Engineer: A tryptophan sits amid the greasy helical side chains of this site, on a DUF2746 domain-containing protein from Spirosoma aureum.

The target is: MEWTALFTDVLKLSPFVAALLYFLMTVWNTMRATQDALFTSMKENQAQGLQMQEKHIMAQNNSADANRQLASAIGDLKDHLSDKLDEVKSTLPRNGSPVRRTPASVEIPKAAA

The starting three-helix minibinder is: SLARLIRAMIRFERAVARYKEDGSRRNQRAALRADRIFGRRLKRELRRLFRAILRSADENERALAGSPGNEELKRLVRRPKRRARRLLAAV

The two are predicted to dock like this:
């Protein structure tokens, strides 16, 4: 607002009205300064909130990556244990054949069809 | 009144200070509300003052009407009238 020119004109006509105008000019300037401080603080708080949200999203993504790596490792371990169990089963004499007790040599007879 | 205006100004300043200390949504809303209340009261007082200046200028112009030897005095009254009218429209 263009205050100064009106103040000068009014001062010549009425000192009381000029004083009131000057007071309201001062209040207006205080309002603007306080509004600027408020909006600056709102911008700073918004920037801090966005920064914290970005950090949270990054942490969530890192956790998801770690979970996927853990799931893969568990899957690999499961596969390894399955392979070891199959290996153990193939070496066990569960069919109970006594043929393996021949004295000097080990022969596995082929079944005659 | 000017007392209510000063109170609204102080309340707005305090609300902004609280928001700076604690940036909560509640304090943000309180500061924005205090801004609106203070702004409305300031505009009301400004409009009242500008209208009073305009009324005084109209009275002076009528008192000077038909007096050719008073052209400088007429300009001295017309200029603040124009300025006050312009500022009143901007509030």
């Amino acid at each position: 607002m263009e205050w100064t020119a009106l103040f000068t004109d009014v001062l010549k006509l009425s000192p009381f009205v000029a004083a009131l105008l000057y007071f309201l000019m001062t209040v207006w300037n205080t309002m603007r300064a306080t509004q600027d401080a408020l909006f600056t603080s709102m911008k700073e708080n918004q920037a801090q909130g966005l920064q914290m949200q970005e950090k949270h999203i990054m942490a969530q993504n890192n956790s998801a990556d770690a979970n996927r790596q853990l799931a893969s490792a568990i899957g690999d371990l499961k596969d390894h244990l399955s392979d070891k169990l199959d290996e153990v089963k193939s070496t066990l004499p569960r069919n109970g054949s006594p043929v393996r007790r021949t004295p000097a040599s080990v022969e596995i007879p082929k079944a005659a069809a | 009144s000017l007392a209510r205006l000063i109170r609204a100004m102080i309340r707005f300043e305090r609300a902004v200070a609280r928001y700076k200390e604690d940036g909560s949504r509640r304090n943000q809303r309180a500061a924005l509300r205090a801004d609106r209340i203070f702004g409305r009261r300031l505009k009301r007082e400004l409009r009242r003052l500008f209208r009073a200046i305009l009324r005084s200028a109209d009275e002076n112009e009528r008192a000077l009407a038909g007096s050719p030897g008073n052209e400088e005095l007429k300009r001295l009254v017309r200029r603040p009238k124009r300025r006050a009218r312009r500022l009143l429209a901007a509030v």

Analyst: Every structure and change in binding here is a computed prediction, not a measurement.

Engineer: What does Phe12Leu/Glu45Met/Arg83Asn, with a replacement in each binder helix, do?

Analyst: It is predicted to be severely damaging, leaving no reliable binding arrangement. Originally, Phe12 rests against target Thr34, Gln35 and Leu38, Glu45 meets target Leu24, and Arg83 forms a salt bridge with target Asp9. Disturbing any of these could be responsible.

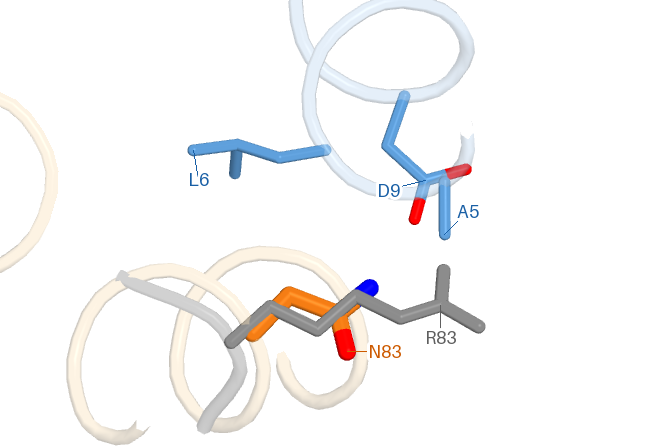
Arg83Asn is shown beside target Ala5, Leu6 and Asp9, with the old side chain gray, the new orange and target residues blue. Here and below, any dashes link polar atoms that lie close in one sampled model; the text goes by what most predictions agree on, which may be fewer bonds.

Engineer: What about Leu2Val/Arg83Met/Leu87Phe?

Analyst: That ranks worse than the start. Binder position 2 shifts from target Leu20 to Phe23. In helix 3, uncharged methionine gives up the bridge to target Asp9, while phenylalanine fails to settle where leucine meets target Met1, Glu2 and Leu6.

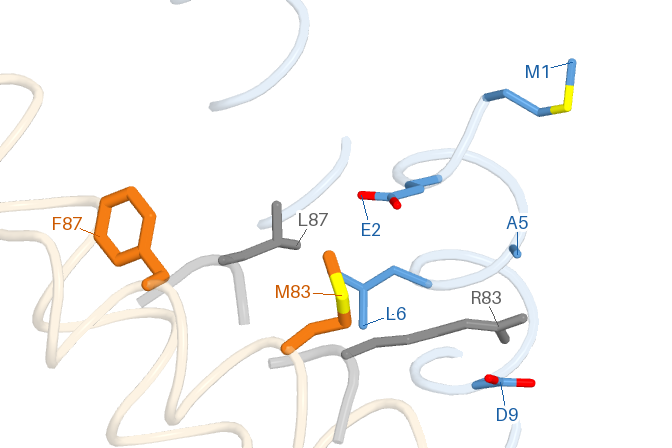
Arg83Met/Leu87Phe appears with target Met1, Glu2, Leu6 and Asp9.

Engineer: And Phe12Leu/Glu13Leu, in helix 1?

Analyst: Predicted binding diminishes sharply, and placement becomes uncertain. Glu13 only grazes target Thr30 and Thr34, so losing the neighboring aromatic ring seems the likelier cause.

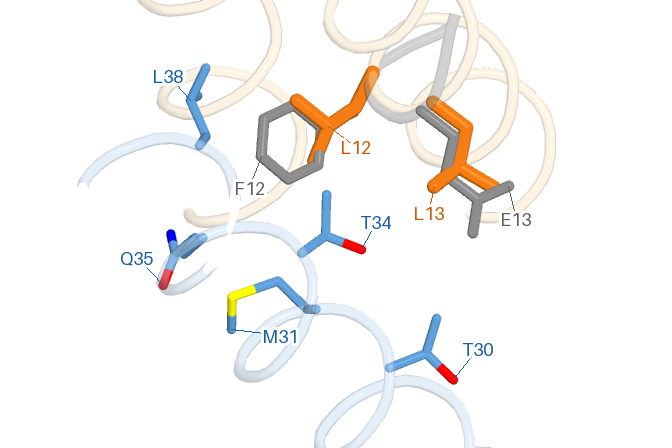
Phe12Leu/Glu13Leu appears with target Thr30, Thr34, Gln35 and Leu38.

Engineer: How does Glu13Pro/Phe38Leu/Gly39Pro fare?

Analyst: It is predicted to be advantageous and becomes the current lead. In helix 2, the smaller Leu38 keeps target Met31 but releases Val27, and Pro39 nestles against that methionine, which glycine hardly reaches. Pro13 merely brushes target Thr34. Added nonpolar surface may outweigh proline's tendency to strain helices, though no replacement earns individual credit.

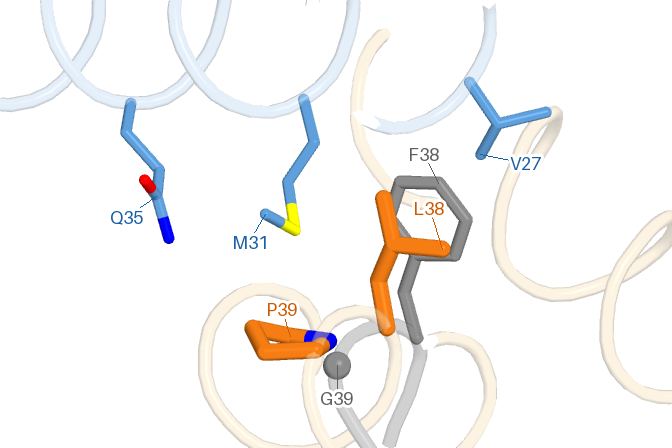
Phe38Leu/Gly39Pro is drawn beside target Val27, Met31 and Gln35.

Engineer: Carrying those forward, what does Ala31Glu/Glu45Ala/Arg79Glu do?

Analyst: It ranks far worse, with no dependable docking. One new carboxylate replaces an alanine touching target Leu38, and another replaces an arginine paired with target Asp9. Charge burial and repulsion are plausible penalties, as is shortening the side chain beside target Leu24.

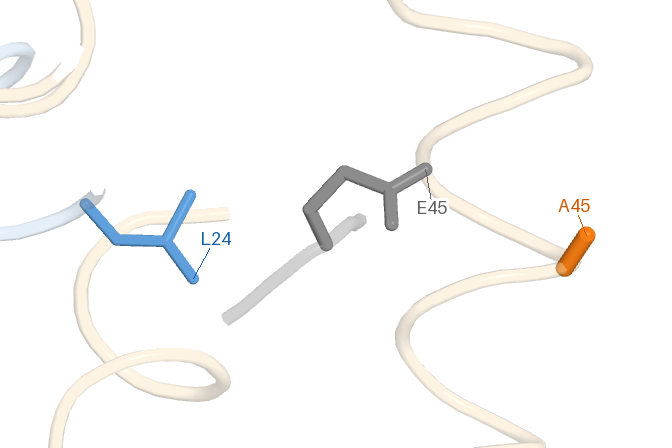
Glu45Ala is overlaid on the earlier pose beside target Leu24.

Engineer: What comes of Ile53Leu/Arg79Lys/Arg83Lys?

Analyst: This round is predicted to diminish binding. Leu53, in helix 2, keeps target Val17 and adds Val10. Lys83 preserves its bridge to target Asp9, but Lys79 does not. Arginine's longer reach and broader charged group may suit that acid better.

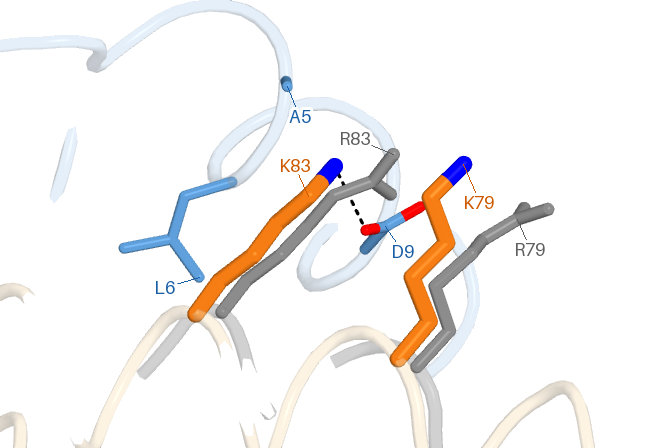
Arg79Lys/Arg83Lys appears with target Ala5, Leu6 and Asp9.

Engineer: And Leu49Thr/Leu87Met?

Analyst: The pair is predicted to be tolerated, ranking about level, and is not kept. In helix 2, the smaller threonine retains target Leu20 and Leu24 but loses Leu21. Flexible methionine keeps leucine's partners and adds target Trp3, so loss and gain may cancel.

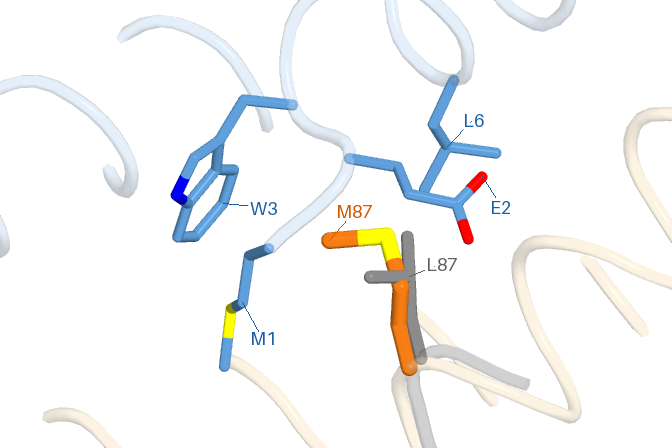
Leu87Met is shown with target Met1, Glu2, Trp3 and Leu6.

Engineer: What happens with Leu5Gln/Phe12Ile, in helix 1?

Analyst: The ranking falls steeply, and no trustworthy complex emerges. Leu5 only skims target Phe23, Leu24 and Val27 in the current lead. Suspicion therefore falls on isoleucine, whose branched shape may not replace a flat ring against target Thr34 and Gln35.

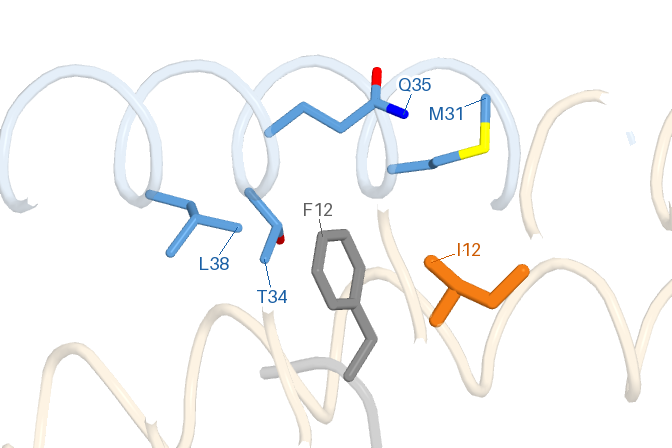
Phe12Ile is overlaid on the earlier pose near target Thr34, Gln35 and Leu38.

Engineer: How about Phe12Tyr/Asp35Leu?

Analyst: It is predicted to be strongly damaging. Tyrosine keeps a ring yet scarcely reaches target Thr34 and Gln35. In helix 2, leucine touches target Gln35 and Leu38 but cannot make aspartate's hydrogen bond to that glutamine. Either the added hydroxyl or the missing bond could be costly.

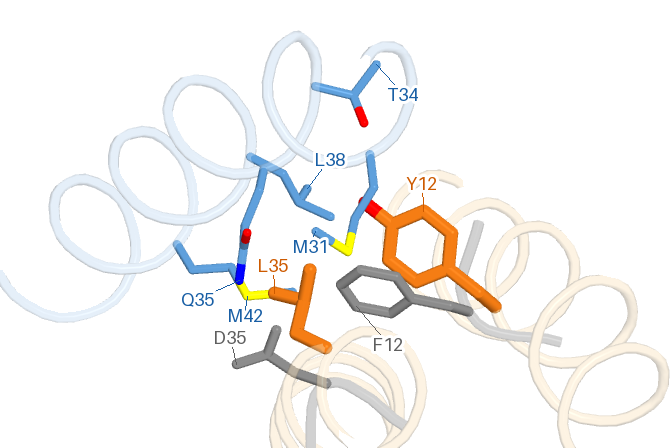
Phe12Tyr/Asp35Leu appears with target Thr34, Gln35 and Leu38.

Engineer: Where does Leu32Trp/Leu87Phe land?

Analyst: It ranks worse. Binder position 32 still meets target Met42, and Phe87 keeps leucine's partners while adding target Trp3. Elsewhere, contacts are both gained and lost, so they offer no clear explanation.

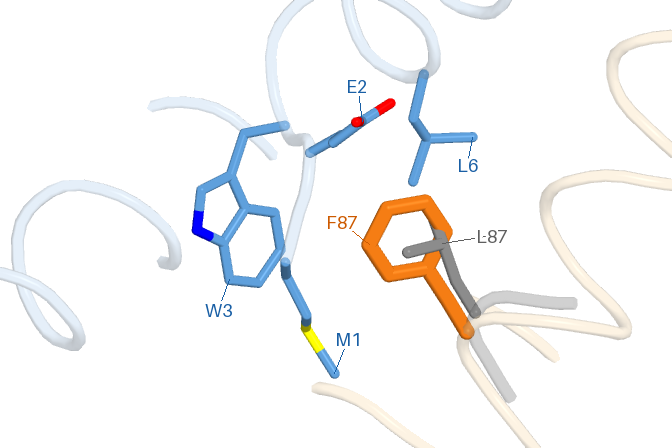
Leu87Phe is drawn beside target Met1, Glu2, Trp3 and Leu6.

Engineer: And Leu42Lys/Glu45Phe/Leu49Val, all in helix 2?

Analyst: Binding is predicted to diminish greatly, with no settled placement. In the current lead, Leu42 sits among target Leu24, Val27, Trp28 and Met31, a greasy patch probably hostile to lysine's charge. The other replacements add bulk beside target Leu24 and shorten the reach toward Leu20 and Leu21.

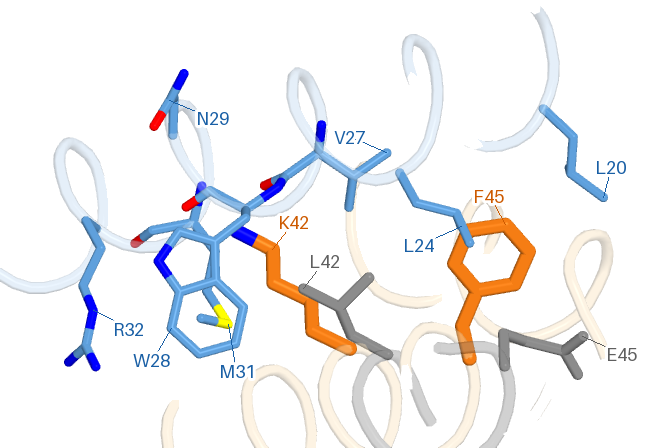
Leu42Lys/Glu45Phe is overlaid on the earlier pose near target Leu24, Val27, Trp28 and Met31.

Engineer: What does Phe12Leu/Leu38Val/Leu46Val give?

Analyst: A far worse ranking. Every side chain shrinks: binder Val38 still touches target Met31, but Leu12 loses target Gln35 and Val46 loses target Trp28. Hydrophobic character apparently needs enough reach to go with it.

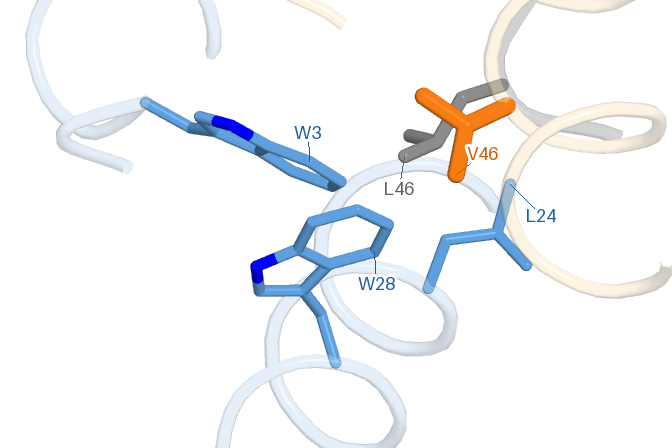
Leu46Val appears with target Trp3, Leu24 and Trp28.

Engineer: How does Pro13Gln/Leu46Tyr/Ala84Lys compare?

Analyst: It is predicted to be very damaging, and the binding geometry is unresolved. Pro13 is peripheral, but Leu46 fits among target Trp3, Leu24 and Trp28, and Ala84 lies against target Leu6. Larger, more polar side chains may crowd those nonpolar spots.

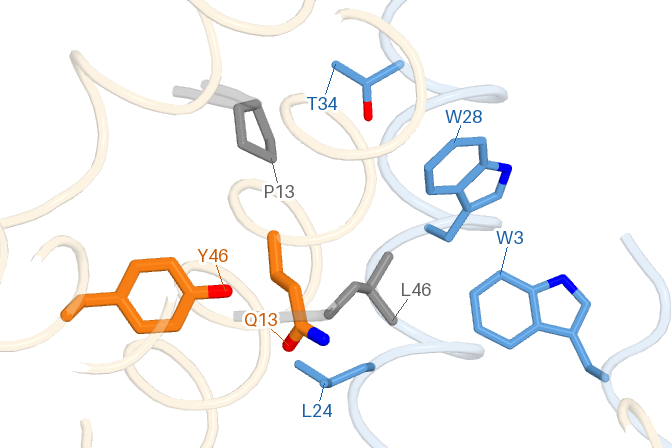
Leu46Tyr/Pro13Gln is overlaid on the earlier pose with target Trp3, Leu24, Trp28 and Thr34.

Engineer: What about Lys20Met/Leu32Ile?

Analyst: Predicted binding is essentially unchanged, and the current lead stays. Binder position 20, in helix 1, remains on the fringe near target Ser41, while isoleucine preserves leucine's contact with target Met42.

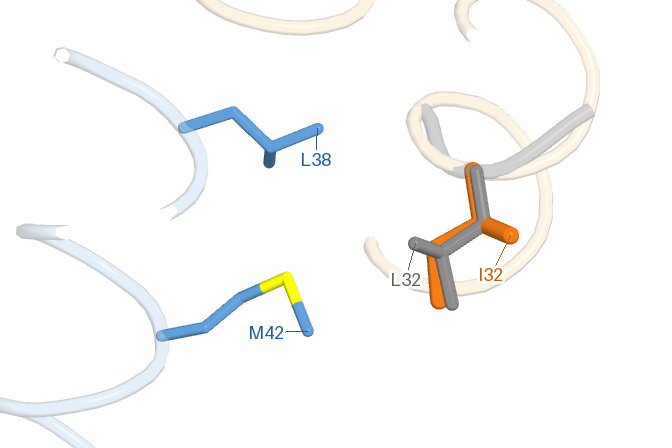
Leu32Ile is shown beside target Leu38 and Met42.

Engineer: And Val16Tyr/Leu42Met/Glu45Leu?

Analyst: This round ranks far worse, without a credible docked arrangement. Tyrosine may be too large for valine's place against target Thr34 and Leu38. The others reshape the surface facing target Leu24 and remove a charge, so the cause remains open.

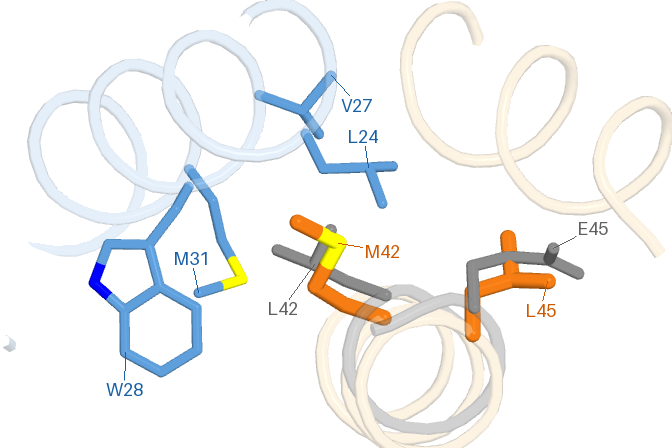
Leu42Met/Glu45Leu is overlaid on the earlier pose near target Leu24, Val27, Trp28 and Met31.

Engineer: What happens with Met9Ala/Pro80Ile?

Analyst: It is predicted to boost binding and becomes the current lead. Alanine largely surrenders methionine's contacts with target Phe23 and Val27, though binder Ile6 picks up that phenylalanine. Where proline meets only target Asp9, Ile80 also covers Val10 and Leu13. Broader hydrophobic coverage and a more regular helix 3 may help, but neither replacement is tested alone.

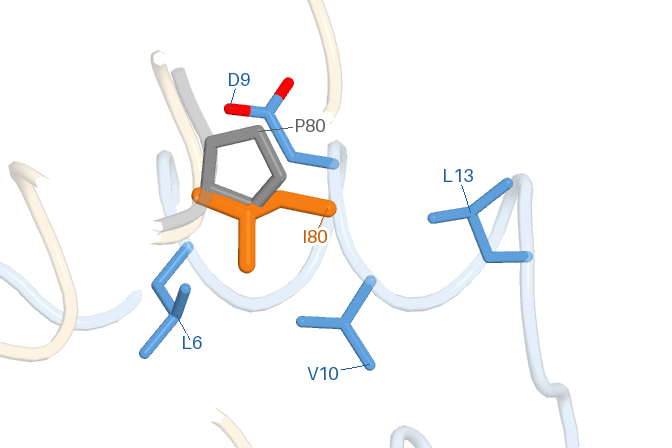
Pro80Ile appears with target Leu6, Asp9, Val10 and Leu13.

Engineer: Which design ranks best overall?

Analyst: The one carrying Met9Ala/Glu13Pro/Phe38Leu/Gly39Pro/Pro80Ile, which ranks far better than the start and has a confidently predicted interface.

Its sequence is: SLARLIRAAIRFPRAVARYKEDGSRRNQRAALRADRILPRRLKRELRRLFRAILRSADENERALAGSPGNEELKRLVRRIKRRARRLLAAV

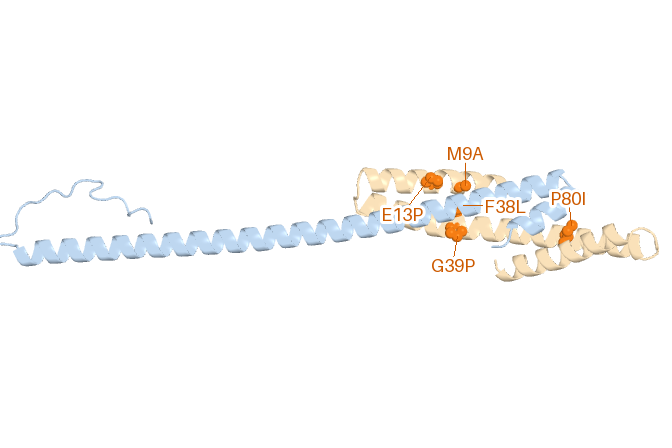
The whole complex shows the target pale blue, the binder pale orange and side chains differing from the start as orange spheres.

Engineer: So what does this target want from a binder?

Analyst: The predictions favor a fitted hydrophobic face. Binder Leu42 and Leu46 cover target Leu24 and Trp28, binder Leu38 and Pro39 meet target Met31, and binder Ile80 reaches target Val10 and Leu13. Near target Thr34, they favor phenylalanine at binder position 12 and compact valine at 16. Every variant replacing Phe12 ranks far worse, though always with other replacements alongside.

The favored designs also match polar partners: binder Arg79 and Arg83 pair with target Asp9, while binder Asp35 and Tyr19 hydrogen-bond to target Gln35 and Asn45, respectively.

The predictions argue against new charges at binder positions 31, 42 and 84, an acid facing target Asp9, valine or tyrosine at binder position 46, and phenylalanine at 87. Keeping binder Glu45 also looks prudent, since every variant replacing it loses reliable docking, although its modest contact does not explain why. Because the replacements come in groups, each of these preferences remains an inference.